Mutational analysis of a nanobody directed at a plasmid stabilization protein

The surface covered by the binder was a mixed one, built from a short β-strand and the faces of neighbouring helices. It combined greasy side chains with many charged ones, arginines above all, interspersed with a few acids. The target was the plasmid stabilization system protein of Acidicapsa dinghuensis, of which the sequence studied may be a single domain. The binder was a nanobody, a single antibody domain that contacts its target mainly through three loops, CDR1 to CDR3. All the structures and binding outcomes described here were computed; none was measured in the laboratory.

Target sequence: MRIRWLRQALRTLDEEATYIAADDKTAARLVVGRILEAVERLSEQPGAGRPGRVPGTRELVVRNTRYILPYRVRGDTIEILRVFHASRRPPKRW

Starting nanobody sequence: QVQLVESGGGLVQAGGSLRLSCTASGRSIDDYMMAWFRQAPGKEREFLATVLGIDGRTYYMDSVKGRFTISRDKGKNTVYLQMDSLKPEDTAVYYCTAVDYSDDGSAYWGQGTQVTVSS

Both chains were numbered sequentially from their first residue, so the nanobody numbers do not follow an antibody scheme. On the target, the strand residues of the site were Arg2 to Trp5, with Thr77 on another strand. The helical residues lay between Arg7 and Ala21 and between Ala28 and Glu44. Leu10, Leu13, Val32 and Leu36 offered hydrophobic surface, whereas Glu37 and Glu40 were acidic. For the starting nanobody, the model gave no placement on this surface that could be trusted. Each trial altered the working design, meaning the best version reached so far.

The first trial made the mutation Ser102 to Tyr in CDR3 of the binder. Engineered into the working design, it was predicted to loosen binding, and it was not kept. The change replaced a small polar side chain with a large aromatic one. Neither version was placed reliably, so the contacts could not explain the loss; the added bulk may simply have suited the loop poorly.

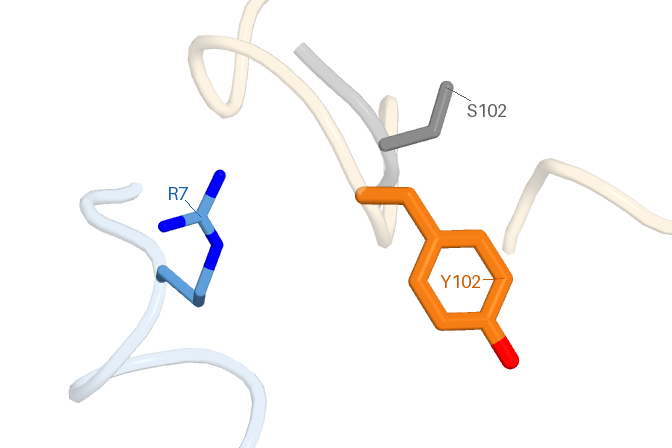
Binder mutation Ser102 to Tyr, with the old side chain in gray, the new one in orange and target residue Arg7 in blue. Dashes in these pictures mark polar contacts in a single prediction; the text counts only contacts that most of the models share.

The second trial combined three neighbouring CDR3 mutations: Ser102 to Asp, Asp103 to Gly and Asp104 to Ser. The predicted outlook for binding was negative, and the working design stayed as it was. Together the mutations moved one acid along the loop and removed two others. With no dependable pose before or after, the loss could not be assigned to any one of them.

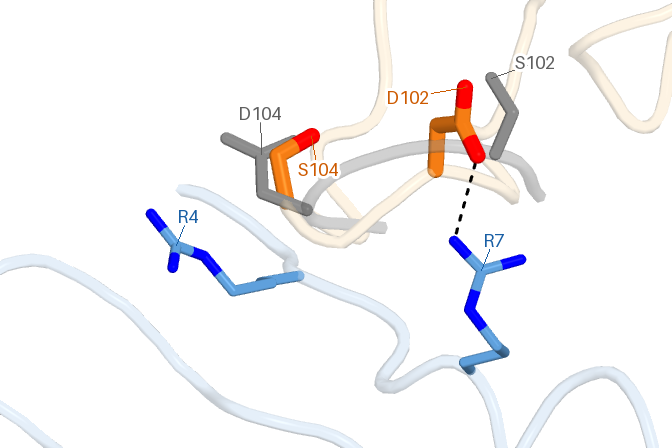
Binder mutations Ser102 to Asp and Asp104 to Ser, shown with target residues Arg4 and Arg7.

The next trial turned to CDR2, with Tyr59 to Glu. Once this mutation was made, the predicted interaction with the target was weakened, and Tyr59 was retained. An aromatic ring able to cover greasy surface had given way to a smaller, negatively charged side chain. Loss of the ring was a plausible cause, although the interface remained too uncertain to show it.

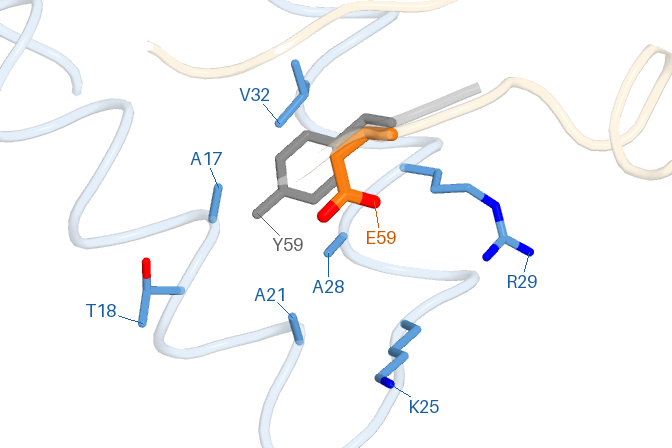
Binder mutation Tyr59 to Glu, shown among target residues including Ala17, Ala28, Arg29 and Val32.

Thr50 to Asn in CDR2 was then tried together with Asp104 to His and Gly105 to Lys in CDR3. Engineered into the working design, the set was predicted to loosen binding and was rejected. It removed an acid from CDR3 and added a positive charge beside it. On a surface so rich in arginine, that shift in charge may have been unfavourable, but the modelled contacts were not firm enough to confirm this or to separate the three mutations.

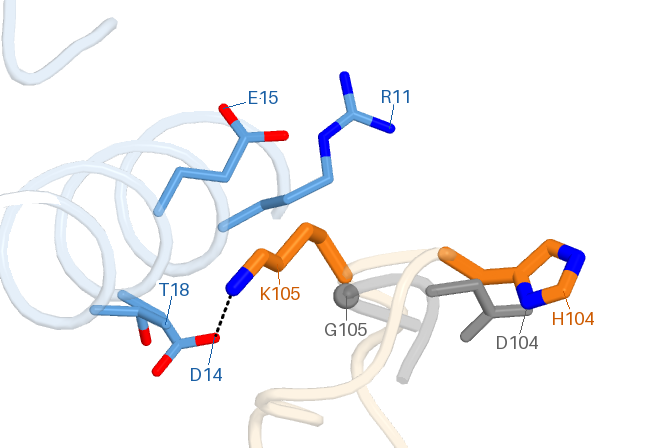
Binder mutations Asp104 to His and Gly105 to Lys, with the old binder laid onto the new pose and target residues Arg11, Asp14, Glu15 and Thr18 drawn.

Another trial joined Arg57 to His and Tyr59 to Phe, both in CDR2, with Gly105 to Lys in CDR3. The binding outlook was again predicted to be negative, and none of the three was carried forward. Arg57 lost its full positive charge, Tyr59 lost only its hydroxyl, and Gly105 acquired a long charged side chain. No trustworthy pose was available on either side of the change, so the source of the loss stayed open.

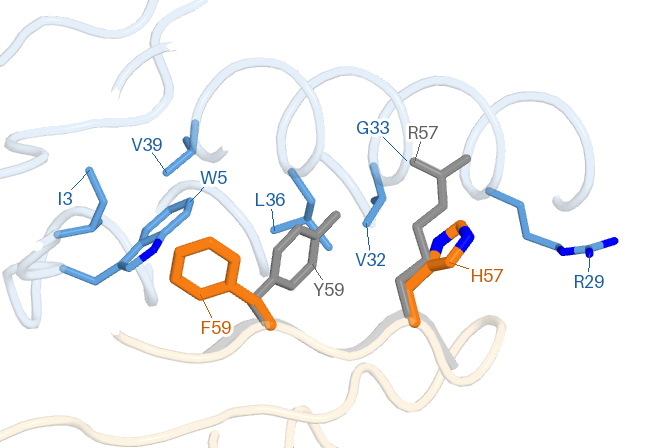
Binder mutations Arg57 to His and Tyr59 to Phe, with the old binder laid onto the new pose and target residues including Trp5, Arg29, Val32 and Leu36 drawn.

Gly105 to Pro was next tested alone. Once it was made, the predicted interaction with the target was undermined, and glycine was kept. Glycine is the most flexible residue and proline the most rigid, so the loop may have been held in a less suitable shape. The contacts themselves remained unresolved.

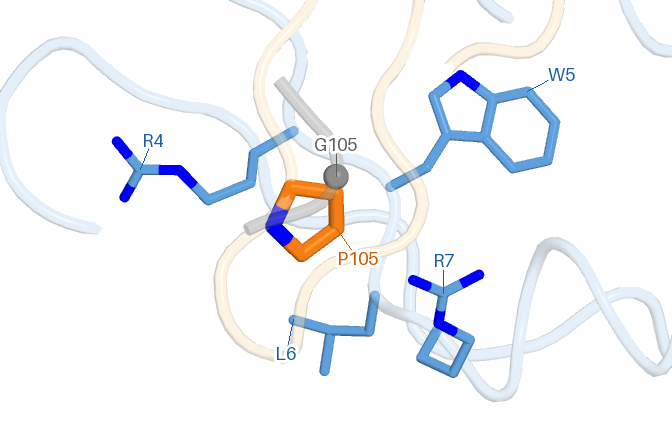
Binder mutation Gly105 to Pro, shown with target residues Arg4, Trp5, Leu6 and Arg7.

Tyr59 to Phe was also tested alone. Engineered into the working design, it was predicted to preserve binding at about the same level, which was not enough to replace the parent. The mutation removed the hydroxyl and kept the aromatic ring. Beside the loss predicted for glutamate at this position, the result suggested that the ring mattered more than the hydroxyl, though no reliable contact supported the reading directly.

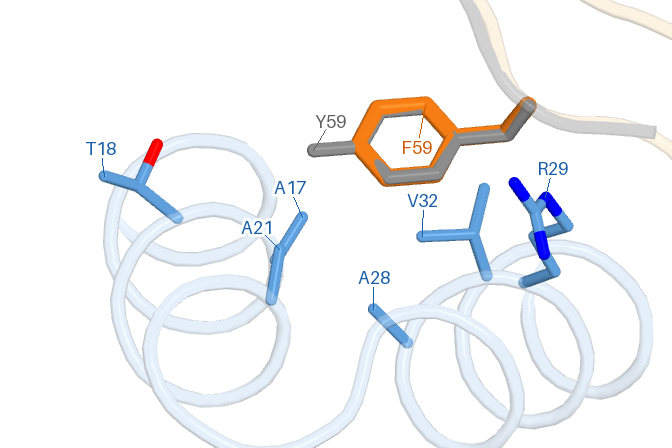
Binder mutation Tyr59 to Phe, shown among target residues including Ala17, Ala28, Arg29 and Val32.

A further trial combined Leu52 to Arg in CDR2 with Ser102 to Lys and Ala107 to Ile in CDR3. The predicted outlook was negative, and the working design was unchanged. Two of the mutations added positive charge against an arginine-rich target, a possible source of repulsion, while the third enlarged a hydrophobic side chain. Since the pose was still unsettled, their separate effects could not be judged.

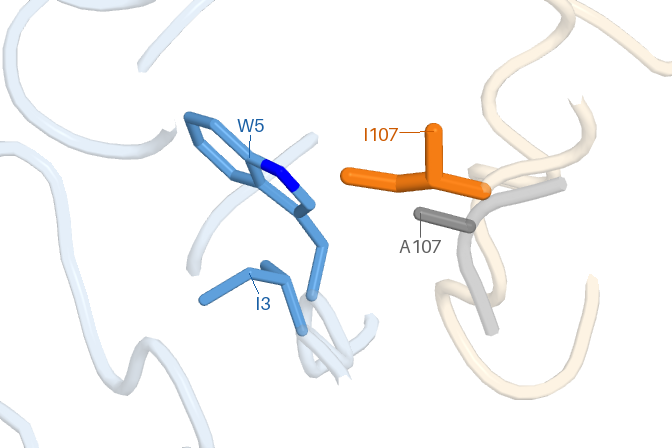
Binder mutation Ala107 to Ile, shown with target residues Ile3 and Trp5.

Leu52 to Glu followed as a single mutation. Once it was made, the predicted interaction was weakened, and leucine was retained. The change put a charged side chain where a hydrophobic one had been. This was consistent with a need for greasy character at position 52, but the model still offered no secure contact as evidence.

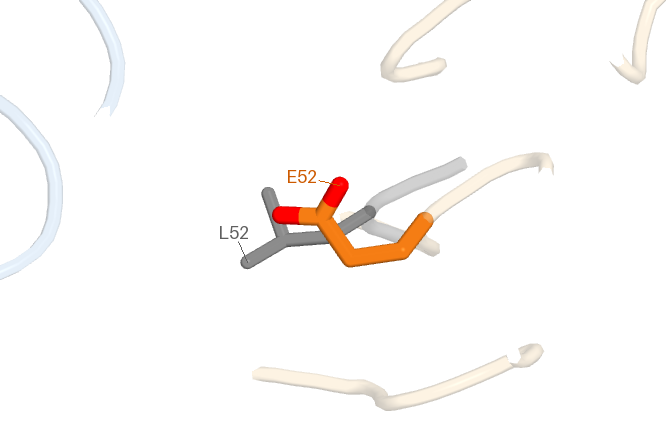
Binder mutation Leu52 to Glu, with the old binder laid onto the new pose and no target residue close enough to be drawn.

Asp103 to Gly, in the middle of CDR3, was then made alone. Engineered into the working design, it was predicted to tighten binding by a large margin, and it became part of the new working design. Contacts could now be read with some confidence, yet Gly103 itself made only a slight contact with Arg7 of the target. The gain therefore probably came from the greater freedom of the loop rather than from any strong contact of its own. The same mutation had featured in the unsuccessful triple change, so its former partners, alone or together, had presumably outweighed it there.

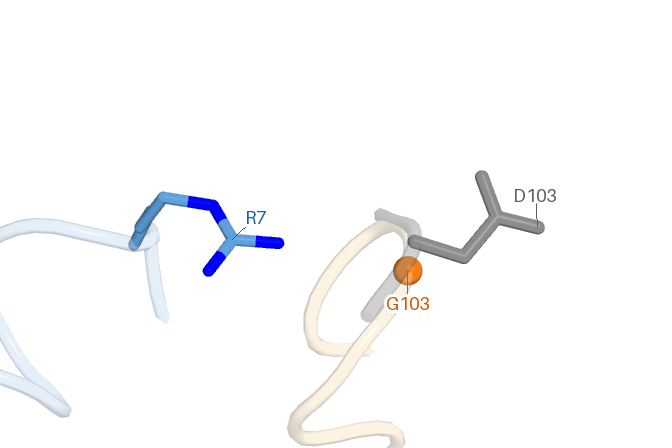
Binder mutation Asp103 to Gly, shown with target residue Arg7.

On this new background, Ile54 to Ala in CDR2 was combined with Tyr101 to Lys and Ala107 to Arg in CDR3. The predicted binding outlook was positive, and all three mutations were carried forward. Ile54 had made no lasting contact, and Ala54 only brushed Asp14. Tyr101 had rested against Leu10, whereas Lys101 lightly touched Arg7 and Leu10. At position 107, the backbone pairing with Ile3 and the packing against it survived, and the new arginine added a salt bridge to Glu40. That bond between opposite charges was the clearest candidate for the gain. Met33 also came to pack against Leu10, however, and the trial did not isolate any one mutation.

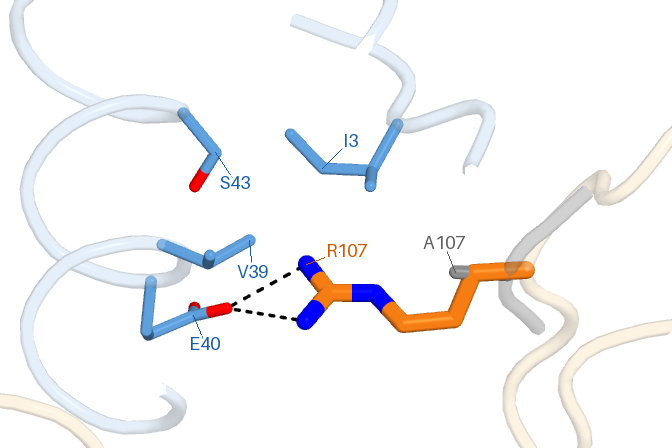
Binder mutation Ala107 to Arg, shown with target residues Ile3, Val39, Glu40 and Ser43.

Ser106 to Gln, also in CDR3, was examined next. Once it was made, the predicted interaction was severely undermined, and serine was restored. Ser106 had made only light contact with Ile3 and Arg4, while Gln106 lay more fully against Arg4. Lys101 also gained packing against Leu10. Against these gains, the binder framework lost ground: Glu44 no longer packed against Arg41, and the backbone hydrogen bonds from Arg45 to Arg41 and from Phe47 to Glu37 disappeared. The larger polar side chain seemed to cost more at the framework than it earned locally.

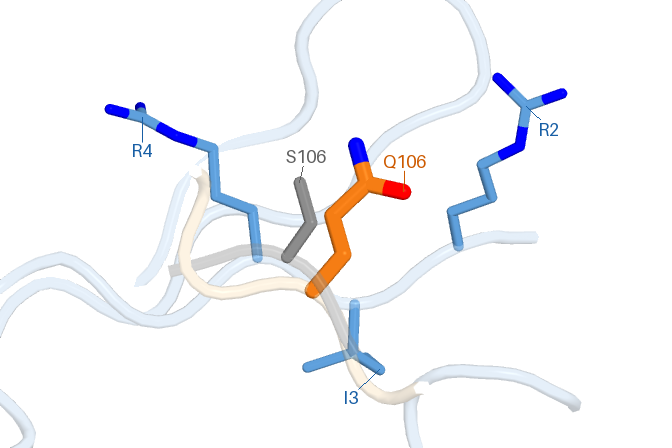
Binder mutation Ser106 to Gln, shown with target residues Arg2, Ile3 and Arg4.

The trial of Asp104 to Arg reversed a charge in CDR3. Engineered into the working design, it was predicted to loosen binding greatly, and it was discarded. Asp104 had formed a salt bridge with Arg4 of the target. Arg104 packed against the same residue and made a backbone hydrogen bond to it, but could no longer offer an opposite charge. The framework also lost the Glu44 salt bridge to Arg41 and the Arg45 backbone bond to that residue. Placing like charges together was the probable reason for the loss.

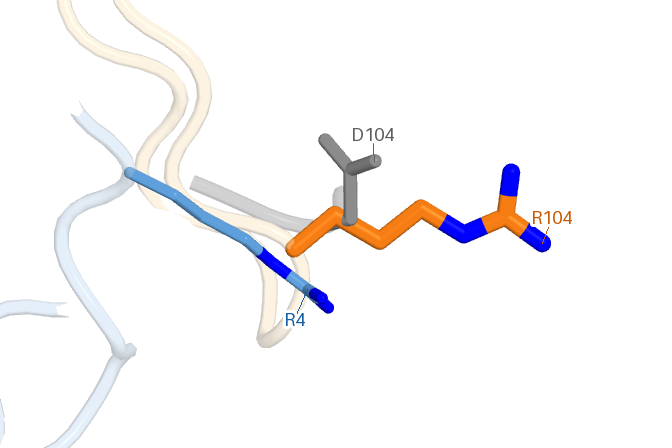
Binder mutation Asp104 to Arg, shown with target residue Arg4.

Arg57 to Gly removed a whole side chain from CDR2. The predicted outlook was negative, and Arg57 was kept. The arginine had both hydrogen-bonded to Thr18 and packed against it, whereas glycine made no lasting contact. Phe47 also lost its backbone bond to Glu37 and its packing there. New packing of Met33 on Trp5 and of Lys101 on Leu10 evidently did not compensate. The simplest inference was that the loss of the arginine's own contacts weakened this side of the interface.

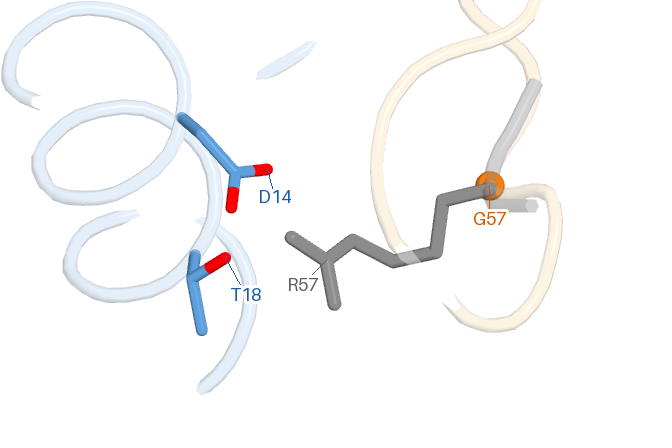
Binder mutation Arg57 to Gly, shown with target residues Asp14 and Thr18.

Position 106 was then revisited with Ser106 to Leu. Once this mutation was made, the predicted interaction was strengthened, and it joined the working design. In place of serine's light touch on Ile3 and Arg4, Leu106 packed against Arg2 and Arg4. The salt bridge between Asp104 and Arg4 was lost at the same time, yet the overall prediction still improved. Hydrophobic contact with the carbon-rich portions of the two arginines probably outweighed it, a benefit that the polar glutamine had not provided.

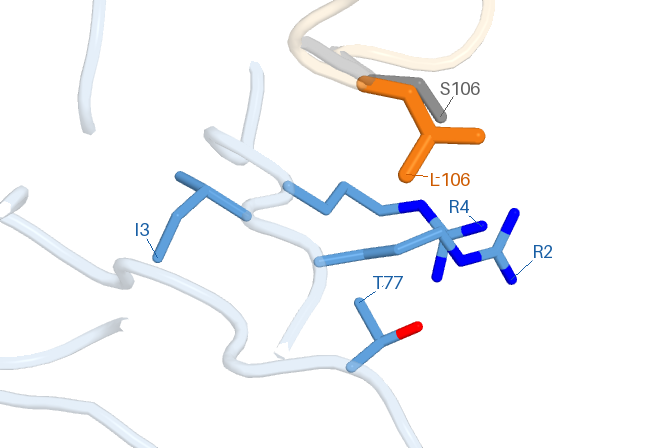
Binder mutation Ser106 to Leu, shown with target residues Arg2, Ile3, Arg4 and Thr77.

Gly105 to Arg tested the neighbouring position. Engineered into the working design, it was predicted to loosen binding greatly, and glycine was again retained. Gly105 had paired with Trp5 of the target, backbone to backbone. With arginine there, the contact could no longer be placed with confidence. A long, charged side chain was probably too large for so close an approach.

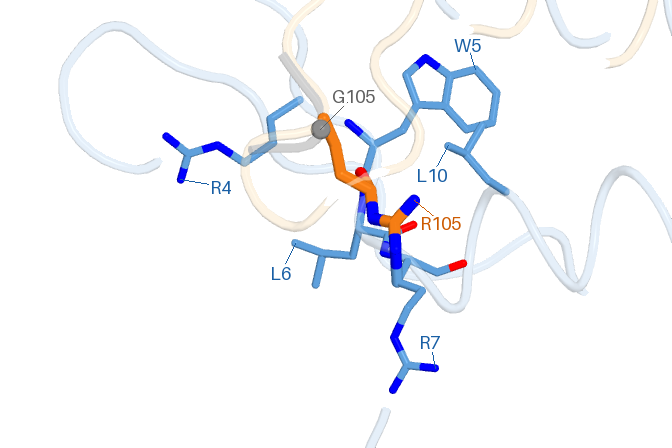
Binder mutation Gly105 to Arg, shown among target residues including Arg4, Trp5, Arg7 and Leu10.

The last trial combined Leu52 to Tyr and Arg57 to Thr in CDR2 with Arg107 to Lys in CDR3. The predicted binding outlook was strongly negative, and the set was rejected. Leu52 had packed against Leu13 and Val32, but Tyr52 moved its contact to Asp14. Thr57 lost the hydrogen bond and packing that Arg57 had made with Thr18. Lys107, by contrast, kept the pairing with Ile3 and the salt bridge to Glu40, and Lys101 gained packing on Leu10. The losses in CDR2 were thus the likelier cause, although the three mutations were not separated.

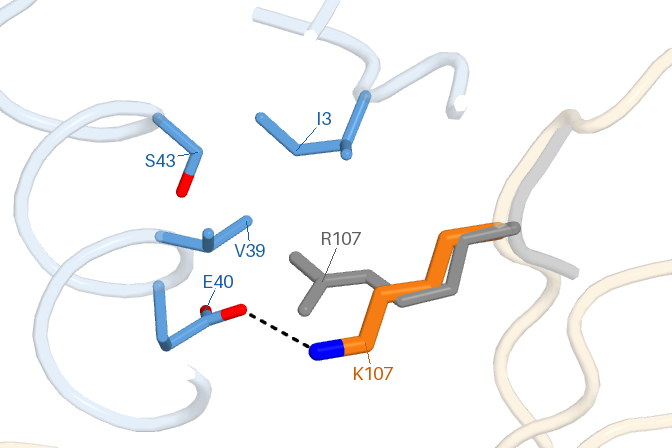
Binder mutation Arg107 to Lys, shown with target residues Ile3, Val39, Glu40 and Ser43.

The best design overall was therefore the one completed by Ser106 to Leu. It also carried Ile54 to Ala, Tyr101 to Lys, Asp103 to Gly and Ala107 to Arg, and was predicted to bind far better than the starting nanobody, with a confidently modelled interface.

Final nanobody sequence: QVQLVESGGGLVQAGGSLRLSCTASGRSIDDYMMAWFRQAPGKEREFLATVLGADGRTYYMDSVKGRFTISRDKGKNTVYLQMDSLKPEDTAVYYCTAVDKSGDGLRYWGQGTQVTVSS

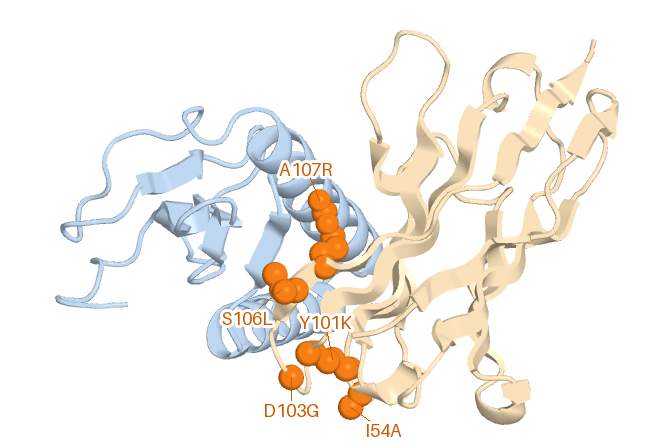
The whole final complex, with the target in pale blue, the binder in pale orange and the side chains that differ from the start as orange spheres.

Taken together, the predictions favoured a binder that met the target strand with a close-fitting CDR3. Position 105 called for glycine: proline and arginine were each unfavourable alone, and lysine appeared only in losing combinations. Glycine was also strongly favoured at 103. Position 106 preferred hydrophobic leucine to serine, and polar glutamine was much worse. Position 107 suited a positive side chain that could reach Glu40; arginine arrived in a successful group, and lysine kept the same contacts, but neither was isolated. At 104, aspartate was favoured over arginine near Arg4, even though its salt bridge proved dispensable once Leu106 was present.

Against the helices, the predictions favoured leucine at 52, facing Leu13 and Val32, and arginine at 57, bound to Thr18. Position 59 needed an aromatic ring, with tyrosine and phenylalanine nearly equivalent and glutamate unfavourable, though these comparisons preceded any reliable pose. The unmutated framework also contributed: Phe47 covered Gly33, Leu36 and Glu37, while Glu44 and Arg45 paired with Arg41 and Glu40, opposite in charge. What the predictions advised against was bulk at 105, positive charge facing Arg4, a charged side chain at 52, and any change that cost the framework its hold on the helices.